Client: The target, from the group II intron-encoded protein LtrA of Bacilli, is: MSQLLDNILSRSNMLDAYNQVRANKGSAGIDGVTIDEIDDYLRKHWRSTKELIKQRKYKPQPVLRVEIPKANGGVRQLGIPTVMDRMIQQAIVQVITRLYC

The starting antibody Fv is: VH: QVQLQQSGAELVRAGSSVKMSCKASGYTFTDYNMNWVKQRPGQGLEWIGYILPALGDSSYNEKFKGKTTLTVDRSSSTAYMQLRSLTSEDAAVYFCARQLIFDDDDYNWAFDSWGQGTTLTVSS VL: DIQMTQTTSSLSASLGDRVTISCRASQDIDKNLNWYQQKPDGTVKLLIYYASSLQSGVPSRFSGSGSGTDYSLTISNLEHEDIATYFCQQEWSSPQTFGGGTKLEIK

Computed backbone of the complex, before any changes:
């Protein structure tokens, strides 16, 4: 269990997740933090969030609900996670994908 | 051993452009942000921006948007900075410096290795 | 932008002295402050990060302190190799900004 969390939170894995979130761009979630603000946000909040993850107390924030126009008309409902939550989810998926692929 | 080797001094006419390089060795080039810093005599140090070598994506100090373009060549582990429309205000020494994120000590976001600097002189 | 002020631009001291270099931020930067050394040949080296953490390979006679807006770098037992200009830098908010530098000379 702690080895899995260590792998998720490793520098190389977190850097890969950060790069993927930067590459995908995307809009701010409910906290209003944009991709352009990610570095300033991480300097302030990553250490405490990392500790919450280690203690299994981390909880994602609610997604921001938005409507996106479809190519053929109409709308699609989309939930936009915060940039931090997208990064953490990406880091988890990267490790899990290696285990089960 | 980490090394950032910058290109040689430049003498360039006002109004033209210059492109300088920063070749990295001794570490995985795509694992660090590459920053650029301007040093003018009497003006101190100014942060220009950084590039993510893994993506080629850049972030700029607003003061230098429009003046500068940052690029990388991953195959040669080399970062580049182009300055356009040169004026006497652009005459300076320019440094590249790598920045670690997500290091083992989450507090270390500093520029932990610097190039030797490239001197730019602008002629009329 | 956050302004970083080093009011002492030049400082002269003797071998073996203890010197303190001050740096003030225009707002609270919550210890997000680094110290760099620039030697006379122009080379730059990281000394201290996060106000007080010593970078690997830096002699322990260098130390940093401070919080809020007021920070300092202390060099104990001054040596000839410490002749340099010292810059503080904040990383609290983009754009990152530097102090004007303090030049240290040995008399």
């Amino acid at each position: 269990m702690s080895q899995l969390l260590d792998n998720i939170l490793s520098r190389s894995n977190m850097l890969d997740a950060y790069n993927q979130v930067r590459a995908n761009k995307g809009s701010a979630g409910i906290d209003g933090v944009t991709i352009d603000e990610i570095d300033d946000y991480l300097r302030k909040h990553w250490r405490s969030t990392k500790e919450l993850i280690k203690q299994r107390k981390y909880k994602p924030q609610p997604v921001l609900r938005v409507e996106i126009p479809k190519a053929n008309g109409g709308v699609r409902q989309l939930g936009i996670p915060t940039v931090m939550d997208r990064m953490i989810q990406q880091a988890i998926v990267q490790v899990i994908t290696r285990l089960y692929c | 051993q980490v090394q950032l080797q910058q290109s040689g001094a430049e003498l360039v006419r006002a109004g033209s452009s210059v492109k300088m390089s920063c070749k990295a060795s001794g570490y995985t080039f795509t694992d660090y942000n590459m920053n650029w810093v301007k040093q003018r005599p009497g003006q101190g140090l100014e942060w220009i921006g950084y590039i993510l070598p893994a993506l080629g994506d850049s972030s700029y100090n607003e003061k230098f948007k429009g003046k500068t373009t940052l690029t990388v060549d991953r195959s040669s582990s080399t970062a580049y900075m182009q300055l356009r429309s040169l004026t006497s205000e652009d005459a300076a020494v320019y440094f590249c410096a790598r920045q670690l994120i997500f290091d083992d000590d989450d507090y270390n976001w500093a520029f932990d290795s610097w190039g030797q600097g490239t001197t730019l002189t602008v002629s009329s | 932008d956050i302004q970083m002020t080093q009011t002492t631009s030049s400082l002269s001291a003797s071998l073996g002295d203890r010197v303190t270099i001050s740096c003030r931020a225009s707002q609270d930067i919550d210890k997000n402050l680094n110290w760099y050394q620039q030697k006379p040949d122009g080379t730059v080296k990281l000394l201290i990060y996060y106000a007080s953490s010593l970078q690997s390979g830096v002699p322990s006679r260098f130390s940093g302190s401070g919080s809020g807006t007021d920070y300092s770098l202390t060099i104990s037992n001054l040596e000839h190799e410490d002749i340099a200009t010292y810059f503080c830098q904040q990383e609290w908010s983009s754009p990152q900004t530097f102090g004007g530098g303090t030049k240290l000379e040995i008399k």

Where do they meet?

Consultant: On a largely helical surface, where the target's Met14, Leu15, Tyr18, Leu42 and Trp46 form a hydrophobic patch among charged residues such as Arg11, Arg22, Asp39, Arg43 and Arg47. Binder residues carry HC for heavy chain or LC for light chain; unlabelled residues are the target's. Numbering runs sequentially along each chain. Every structure and binding effect here comes from a prediction model, not a laboratory test.

Client: The starting design is our reference until a step beats it. The first swap is HC Phe102Asn, replacing a ring that touches Met14, Leu15, Tyr18, Leu42, Trp46 and Met87. Does association become less stable?

Consultant: Yes, it is predicted to be far less stable. The variant cannot be placed reliably on the target, so its contacts are unknown. A small polar amide is probably a poor cover for this hydrophobic patch.

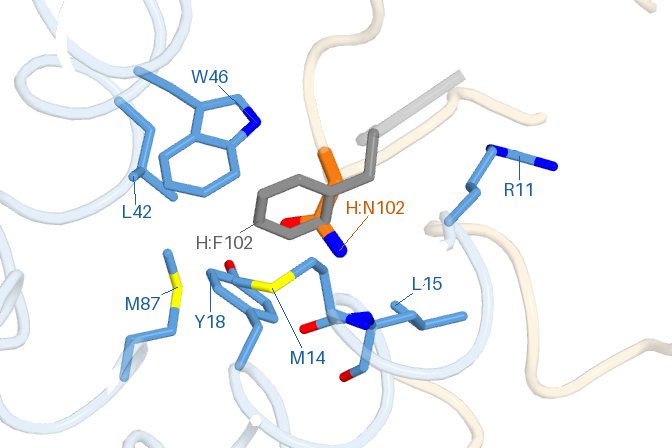
HC Phe102Asn, with the old side chain gray, the new one orange, and target residues including Met14, Leu15 and Trp46 blue. In every panel, a dashed line is a polar contact in that particular model; some don't hold up in repeat predictions, and the text doesn't count them.

Client: HC Phe102Trp puts a larger ring on that same patch. Where does it land relative to the reference?

Consultant: About on par in the prediction, so the reference stays. Tryptophan keeps Met14, Leu15 and Trp46 and adds packing and a backbone hydrogen bond to Arg11. It gives up Tyr18, Leu42 and Met87, and HC Asp57 loses its salt bridge to Arg22. Gains and losses may cancel.

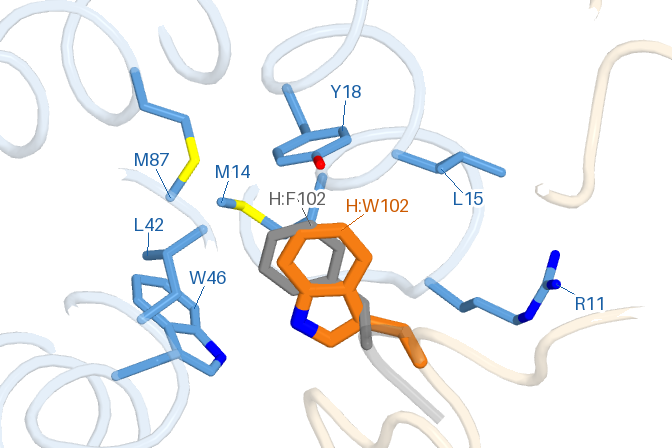
HC Phe102Trp beside the target's Arg11, Met14, Leu15 and Trp46.

Client: HC Leu52Glu comes with HC Ile101Phe. The leucine rests against Tyr18 and Arg22; the isoleucine touches Leu15 and Tyr18, its backbone bonding to Arg11. Is the pair favourable for binding?

Consultant: No, it is computed to be unfavourable. HC Glu52 trades its packing for a hydrogen bond to Asn19, HC Phe101 leaves Leu15 for Asp39, and HC Phe102 loses Leu42. Poorer hydrophobic coverage may be responsible, but neither swap can be blamed alone.

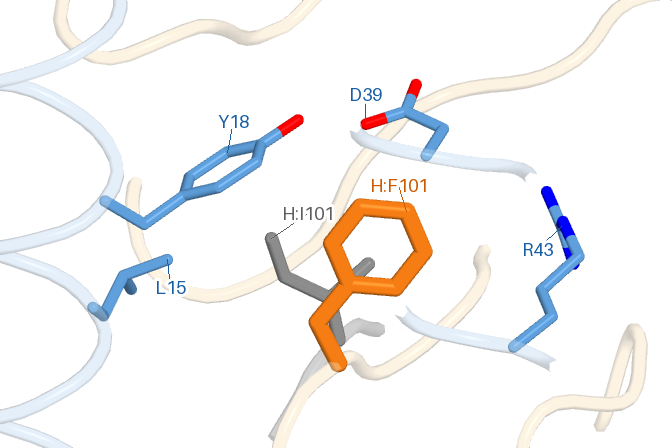
HC Ile101Phe with the target's Leu15, Tyr18, Asp39 and Arg43.

Client: Next are HC Tyr32Met and HC Asp57Trp. The tyrosine has no steady contact, while the aspartate forms salt bridges with Arg22 and Lys25. Is binding tightened or loosened?

Consultant: Loosened, by the look of the model. HC Met32 only grazes Arg11, and HC Trp57 lies against Arg22 without the salt bridges. Lost charge pairing is a plausible cause, though this step doesn't isolate it.

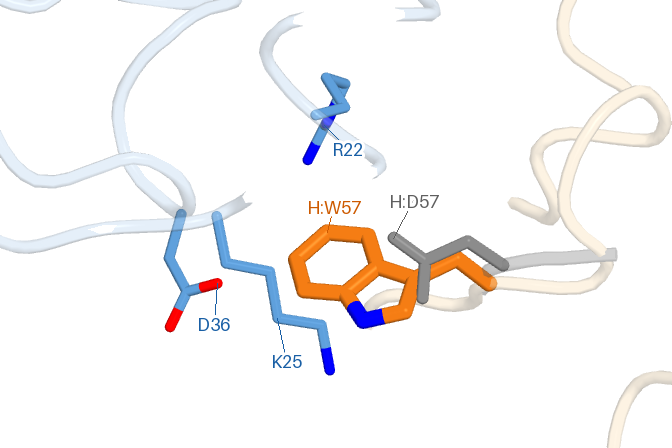
HC Asp57Trp near the target's Arg22, Lys25 and Asp36.

Client: LC Pro95Leu changes a residue with no lasting target contact. How does it stack up against the reference?

Consultant: Behind it on predicted binding. Leucine makes no lasting contact either, so the contacts don't explain this. Proline may help hold the loop's shape.

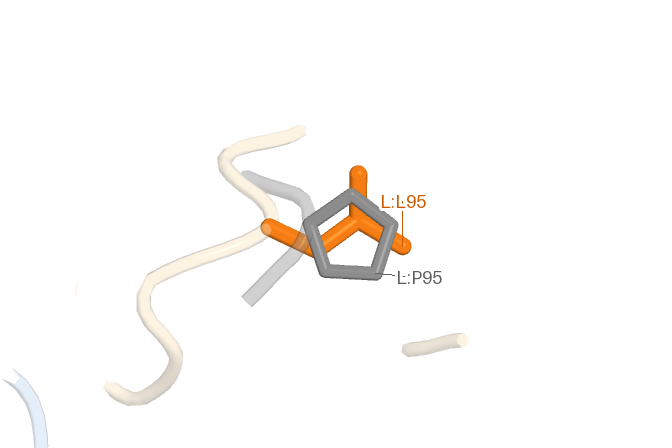
LC Pro95Leu, with no target residue close enough to draw.

Client: HC Gln99Trp replaces a glutamine that just brushes Arg43. Does it render the binder less effective?

Consultant: Yes, less effective, as modelled. Yet tryptophan packs against Asp39 and Arg43, HC Tyr32 reaches Arg11, and LC Tyr50 hydrogen-bonds to Arg47. These gains don't account for the decline; perhaps the bulky ring strains its surroundings.

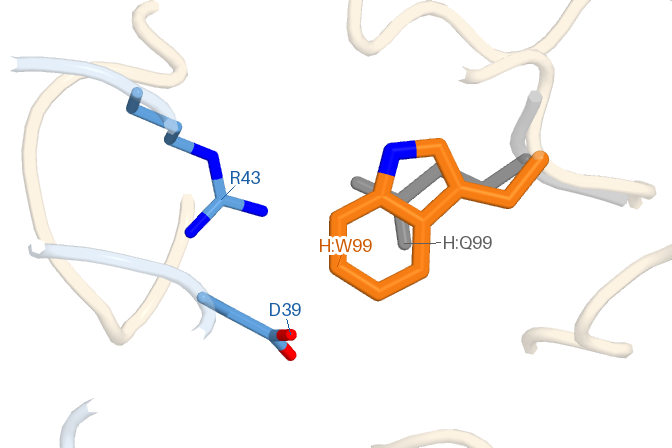
HC Gln99Trp beside the target's Asp39 and Arg43.

Client: LC Asn32Gln lengthens a side chain that has no steady hold on the target. Does association become less stable?

Consultant: No, it is predicted to become more stable, and this variant is the new reference. Glutamine lies against Arg43 and hydrogen-bonds to that residue's backbone, probably thanks to the reach of its extra methylene. LC Glu91 also gains packing with Arg43, while HC Leu100 loses Arg11.

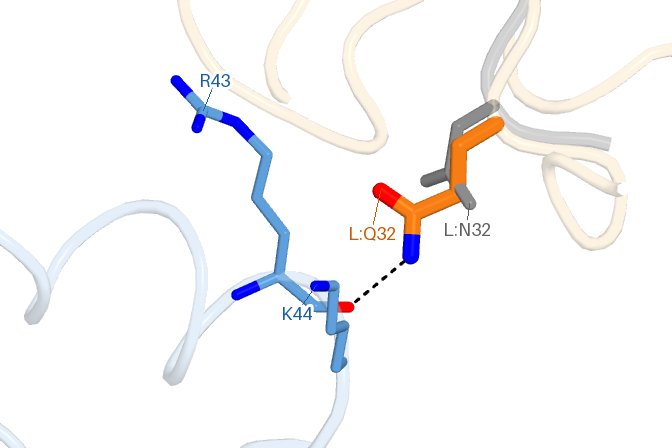
LC Asn32Gln with the target's Arg43 and Lys44.

Client: HC Asp31Glu lengthens a residue that touches Leu15 and bonds through its backbone to Arg11. Where does it land?

Consultant: On par with the reference in the model, so it isn't kept. Glutamate preserves those contacts and adds a salt bridge to Arg11. The cost of ordering a more flexible side chain may offset that gain.

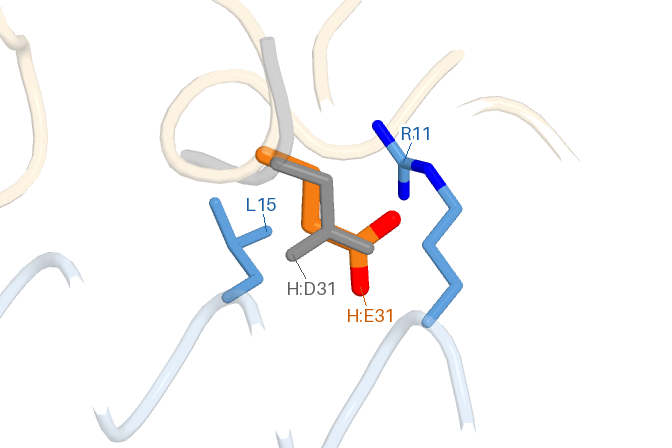
HC Asp31Glu near the target's Arg11 and Leu15.

Client: HC Tyr107Phe removes the hydroxyl from a tyrosine that now both packs against Arg47 and hydrogen-bonds to it. Is that favourable?

Consultant: No, the prediction is unfavourable. The ring still meets Arg47, but the hydrogen bond goes. So do the HC Asp106 salt bridge to Lys50 and the HC Ile101 backbone bond to Arg11. The hydroxyl may help position the loop in this design.

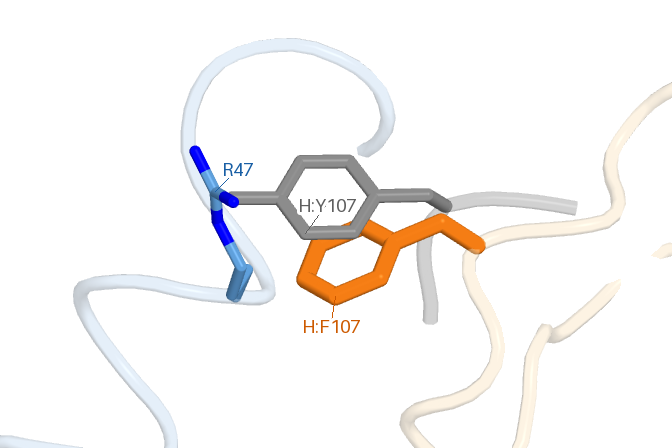
HC Tyr107Phe beside the target's Arg47.

Client: LC Glu91Asp shortens an acidic side chain resting against Arg43. Is binding tightened or loosened?

Consultant: Tightened, going by the prediction, so the swap joins LC Asn32Gln in the reference. Aspartate keeps the packing and adds a hydrogen bond from its backbone to Arg43. HC Trp109 gains Trp46, although LC Gln32 loses its bond to Arg43. The shorter acid may let the arginine settle closer to the loop.

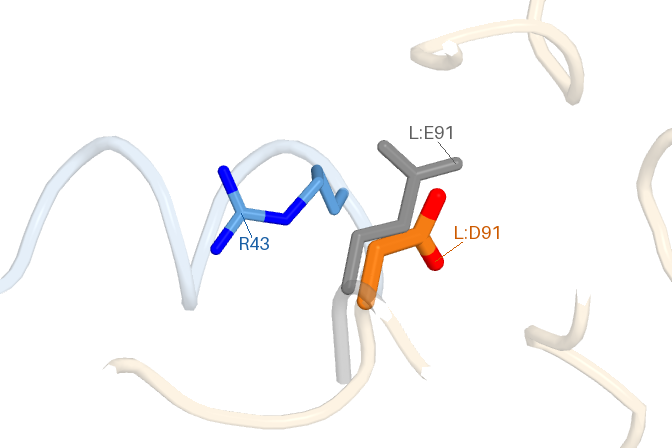
LC Glu91Asp with the target's Arg43.

Client: HC Leu55His comes with HC Phe102His. The leucine touches Asn19, Arg22 and Ala23; the phenylalanine covers the hydrophobic patch, its backbone now bonding to Arg11. How does the pair stack up?

Consultant: Far behind the reference on computed binding. HC His55 keeps only Asn19 and HC His102 only Met14, while HC Asp31 and HC Ile101 lose their bonds to Arg11. Histidine may be too polar for these places, though the swaps' shares can't be separated.

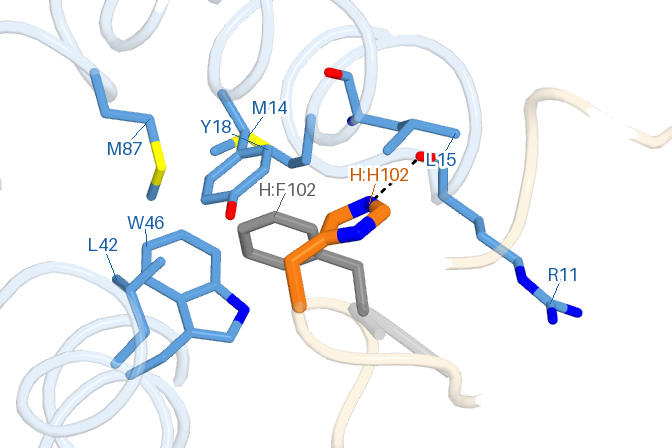
HC Phe102His among target residues including Arg11, Met14, Leu15 and Trp46.

Client: HC Leu55Tyr alone replaces that leucine against Asn19, Arg22 and Ala23. Is the binder less effective?

Consultant: Yes, it is expected to be far less effective. Tyrosine keeps Asn19 and Ala23 and hydrogen-bonds to Gln20, but leaves Arg22, and HC Asp31 loses its salt bridge to Arg11. Histidine also loses Arg22, suggesting that leucine's branched shape fits here better than a flat ring.

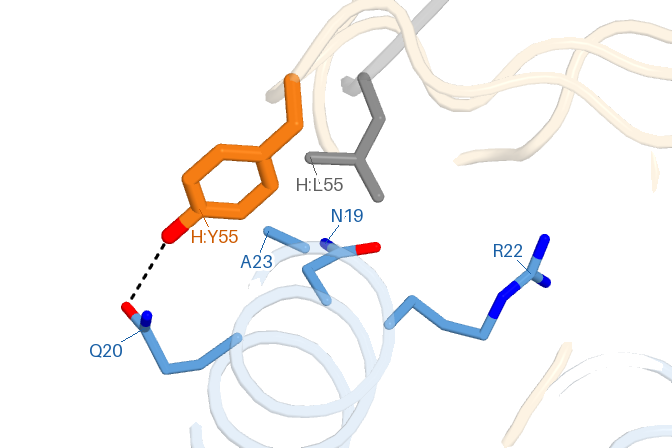
HC Leu55Tyr near the target's Asn19, Gln20, Arg22 and Ala23.

Client: HC Asn33Phe comes with HC Phe102Leu. The asparagine only skims Tyr18 and Asp39, while the phenylalanine being replaced spans the hydrophobic patch. Does association become less stable?

Consultant: No, modelled association is more stable, and both swaps enter the reference. HC Phe33 packs against Asp39. HC Leu102 keeps Met14, Leu15, Trp46 and the backbone bond to Arg11, but not Tyr18, Leu42 or Met87. HC Tyr50 and HC Ile101 lose hydrogen bonds to Arg22 and Arg11 respectively, so the contacts don't fully explain the gain. Leucine seems hydrophobic enough for the patch, but neither swap earns the credit alone.

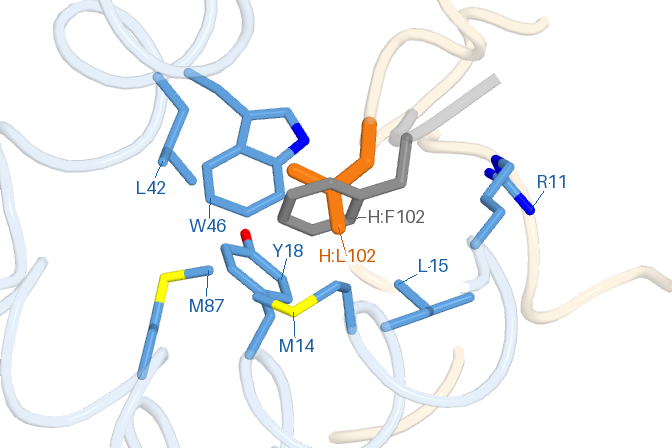
HC Phe102Leu with target residues including Arg11, Met14, Leu15 and Trp46.

Client: LC Gln32Glu puts a charge on a residue that now only brushes Arg43 and Lys44. Where does it land?

Consultant: Below the reference in the prediction. Glutamate hardly reaches Arg43, and HC Leu102 loses Trp46. Despite the basic neighbours, no salt bridge forms, so the charge may shed water without compensation.

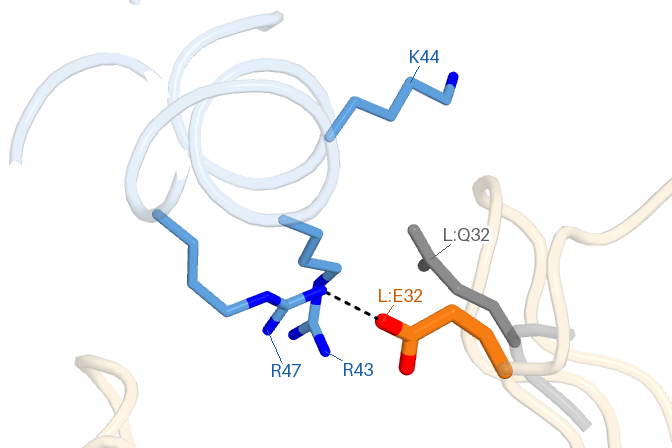
LC Gln32Glu near the target's Arg43, Lys44 and Arg47.

Client: HC Trp109Pro removes a large ring that currently lies against Arg43. Is that favourable for binding?

Consultant: Roughly neutral, as computed, and the reference stays. Proline makes no steady contact, and HC Asp31 loses its salt bridge to Arg11. The tryptophan apparently adds little here, perhaps because LC Asp91 also holds Arg43.

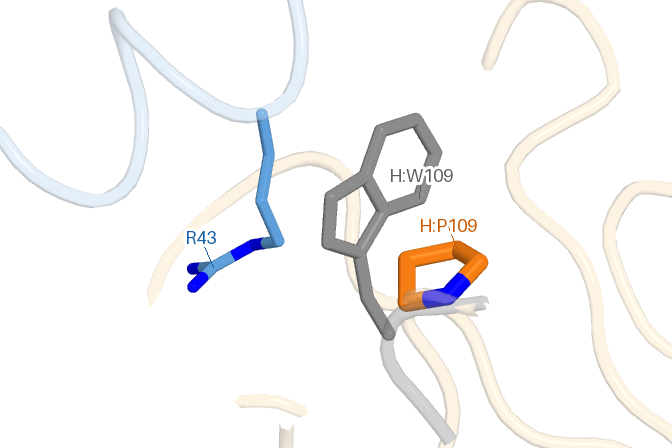
HC Trp109Pro beside the target's Arg43.

Client: HC Asp105Asn neutralises a residue with salt bridges to Lys50 and Lys54 and a backbone bond to Arg47. Is binding tightened or loosened?

Consultant: Seemingly neither in the model, so aspartate stays. Asparagine keeps the backbone bond and hydrogen-bonds to Lys50, while the LC Trp92 backbone gains a bond to Lys44. These may make up for the salt bridges.

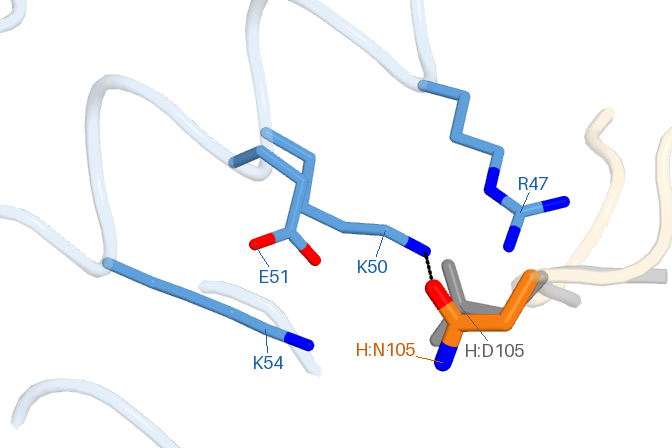
HC Asp105Asn with the target's Arg47, Lys50, Glu51 and Lys54.

Client: Which design is best overall?

Consultant: The one carrying HC Asn33Phe, HC Phe102Leu, LC Asn32Gln and LC Glu91Asp, whose predicted binding is far better than the starting design's. Its sequence is: VH: QVQLQQSGAELVRAGSSVKMSCKASGYTFTDYFMNWVKQRPGQGLEWIGYILPALGDSSYNEKFKGKTTLTVDRSSSTAYMQLRSLTSEDAAVYFCARQLILDDDDYNWAFDSWGQGTTLTVSS VL: DIQMTQTTSSLSASLGDRVTISCRASQDIDKQLNWYQQKPDGTVKLLIYYASSLQSGVPSRFSGSGSGTDYSLTISNLEHEDIATYFCQQDWSSPQTFGGGTKLEIK

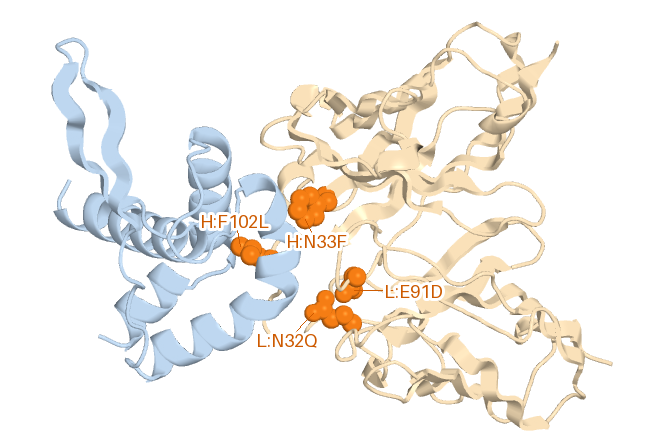
The whole final complex, with the target pale blue, the binder pale orange and side chains that differ from the start as orange spheres.

Client: What does this target want from a binder?

Consultant: The predictions favour a hydrophobic side chain at HC 102, against Met14, Leu15 and Trp46. Phenylalanine and tryptophan are comparable, and leucine does better when paired with HC Phe33. Aliphatic HC Ile101, HC Leu52 and HC Leu55 extend the packing from Leu15 to Ala23.

Around that core, the confidently modelled interface pairs acids with the target's basic residues: HC Asp31 with Arg11, HC Asp57 with Arg22 and Lys25, and HC Asp105 with Lys50 and Lys54. HC Tyr50 and LC Ser94 hydrogen-bond to Asp39 and Asp40 respectively. The predictions prefer short LC Asp91 and neutral LC Gln32 near Arg43, and HC Tyr107 against Arg47. They tolerate glutamate at HC 31, asparagine at HC 105 and proline at HC 109.

They disfavour a small polar residue at HC 102, tyrosine at HC 55, tryptophan at HC 99, phenylalanine at HC 107, glutamate at LC 32 and leucine in place of LC Pro95. Extra contacts alone don't ensure better predicted binding.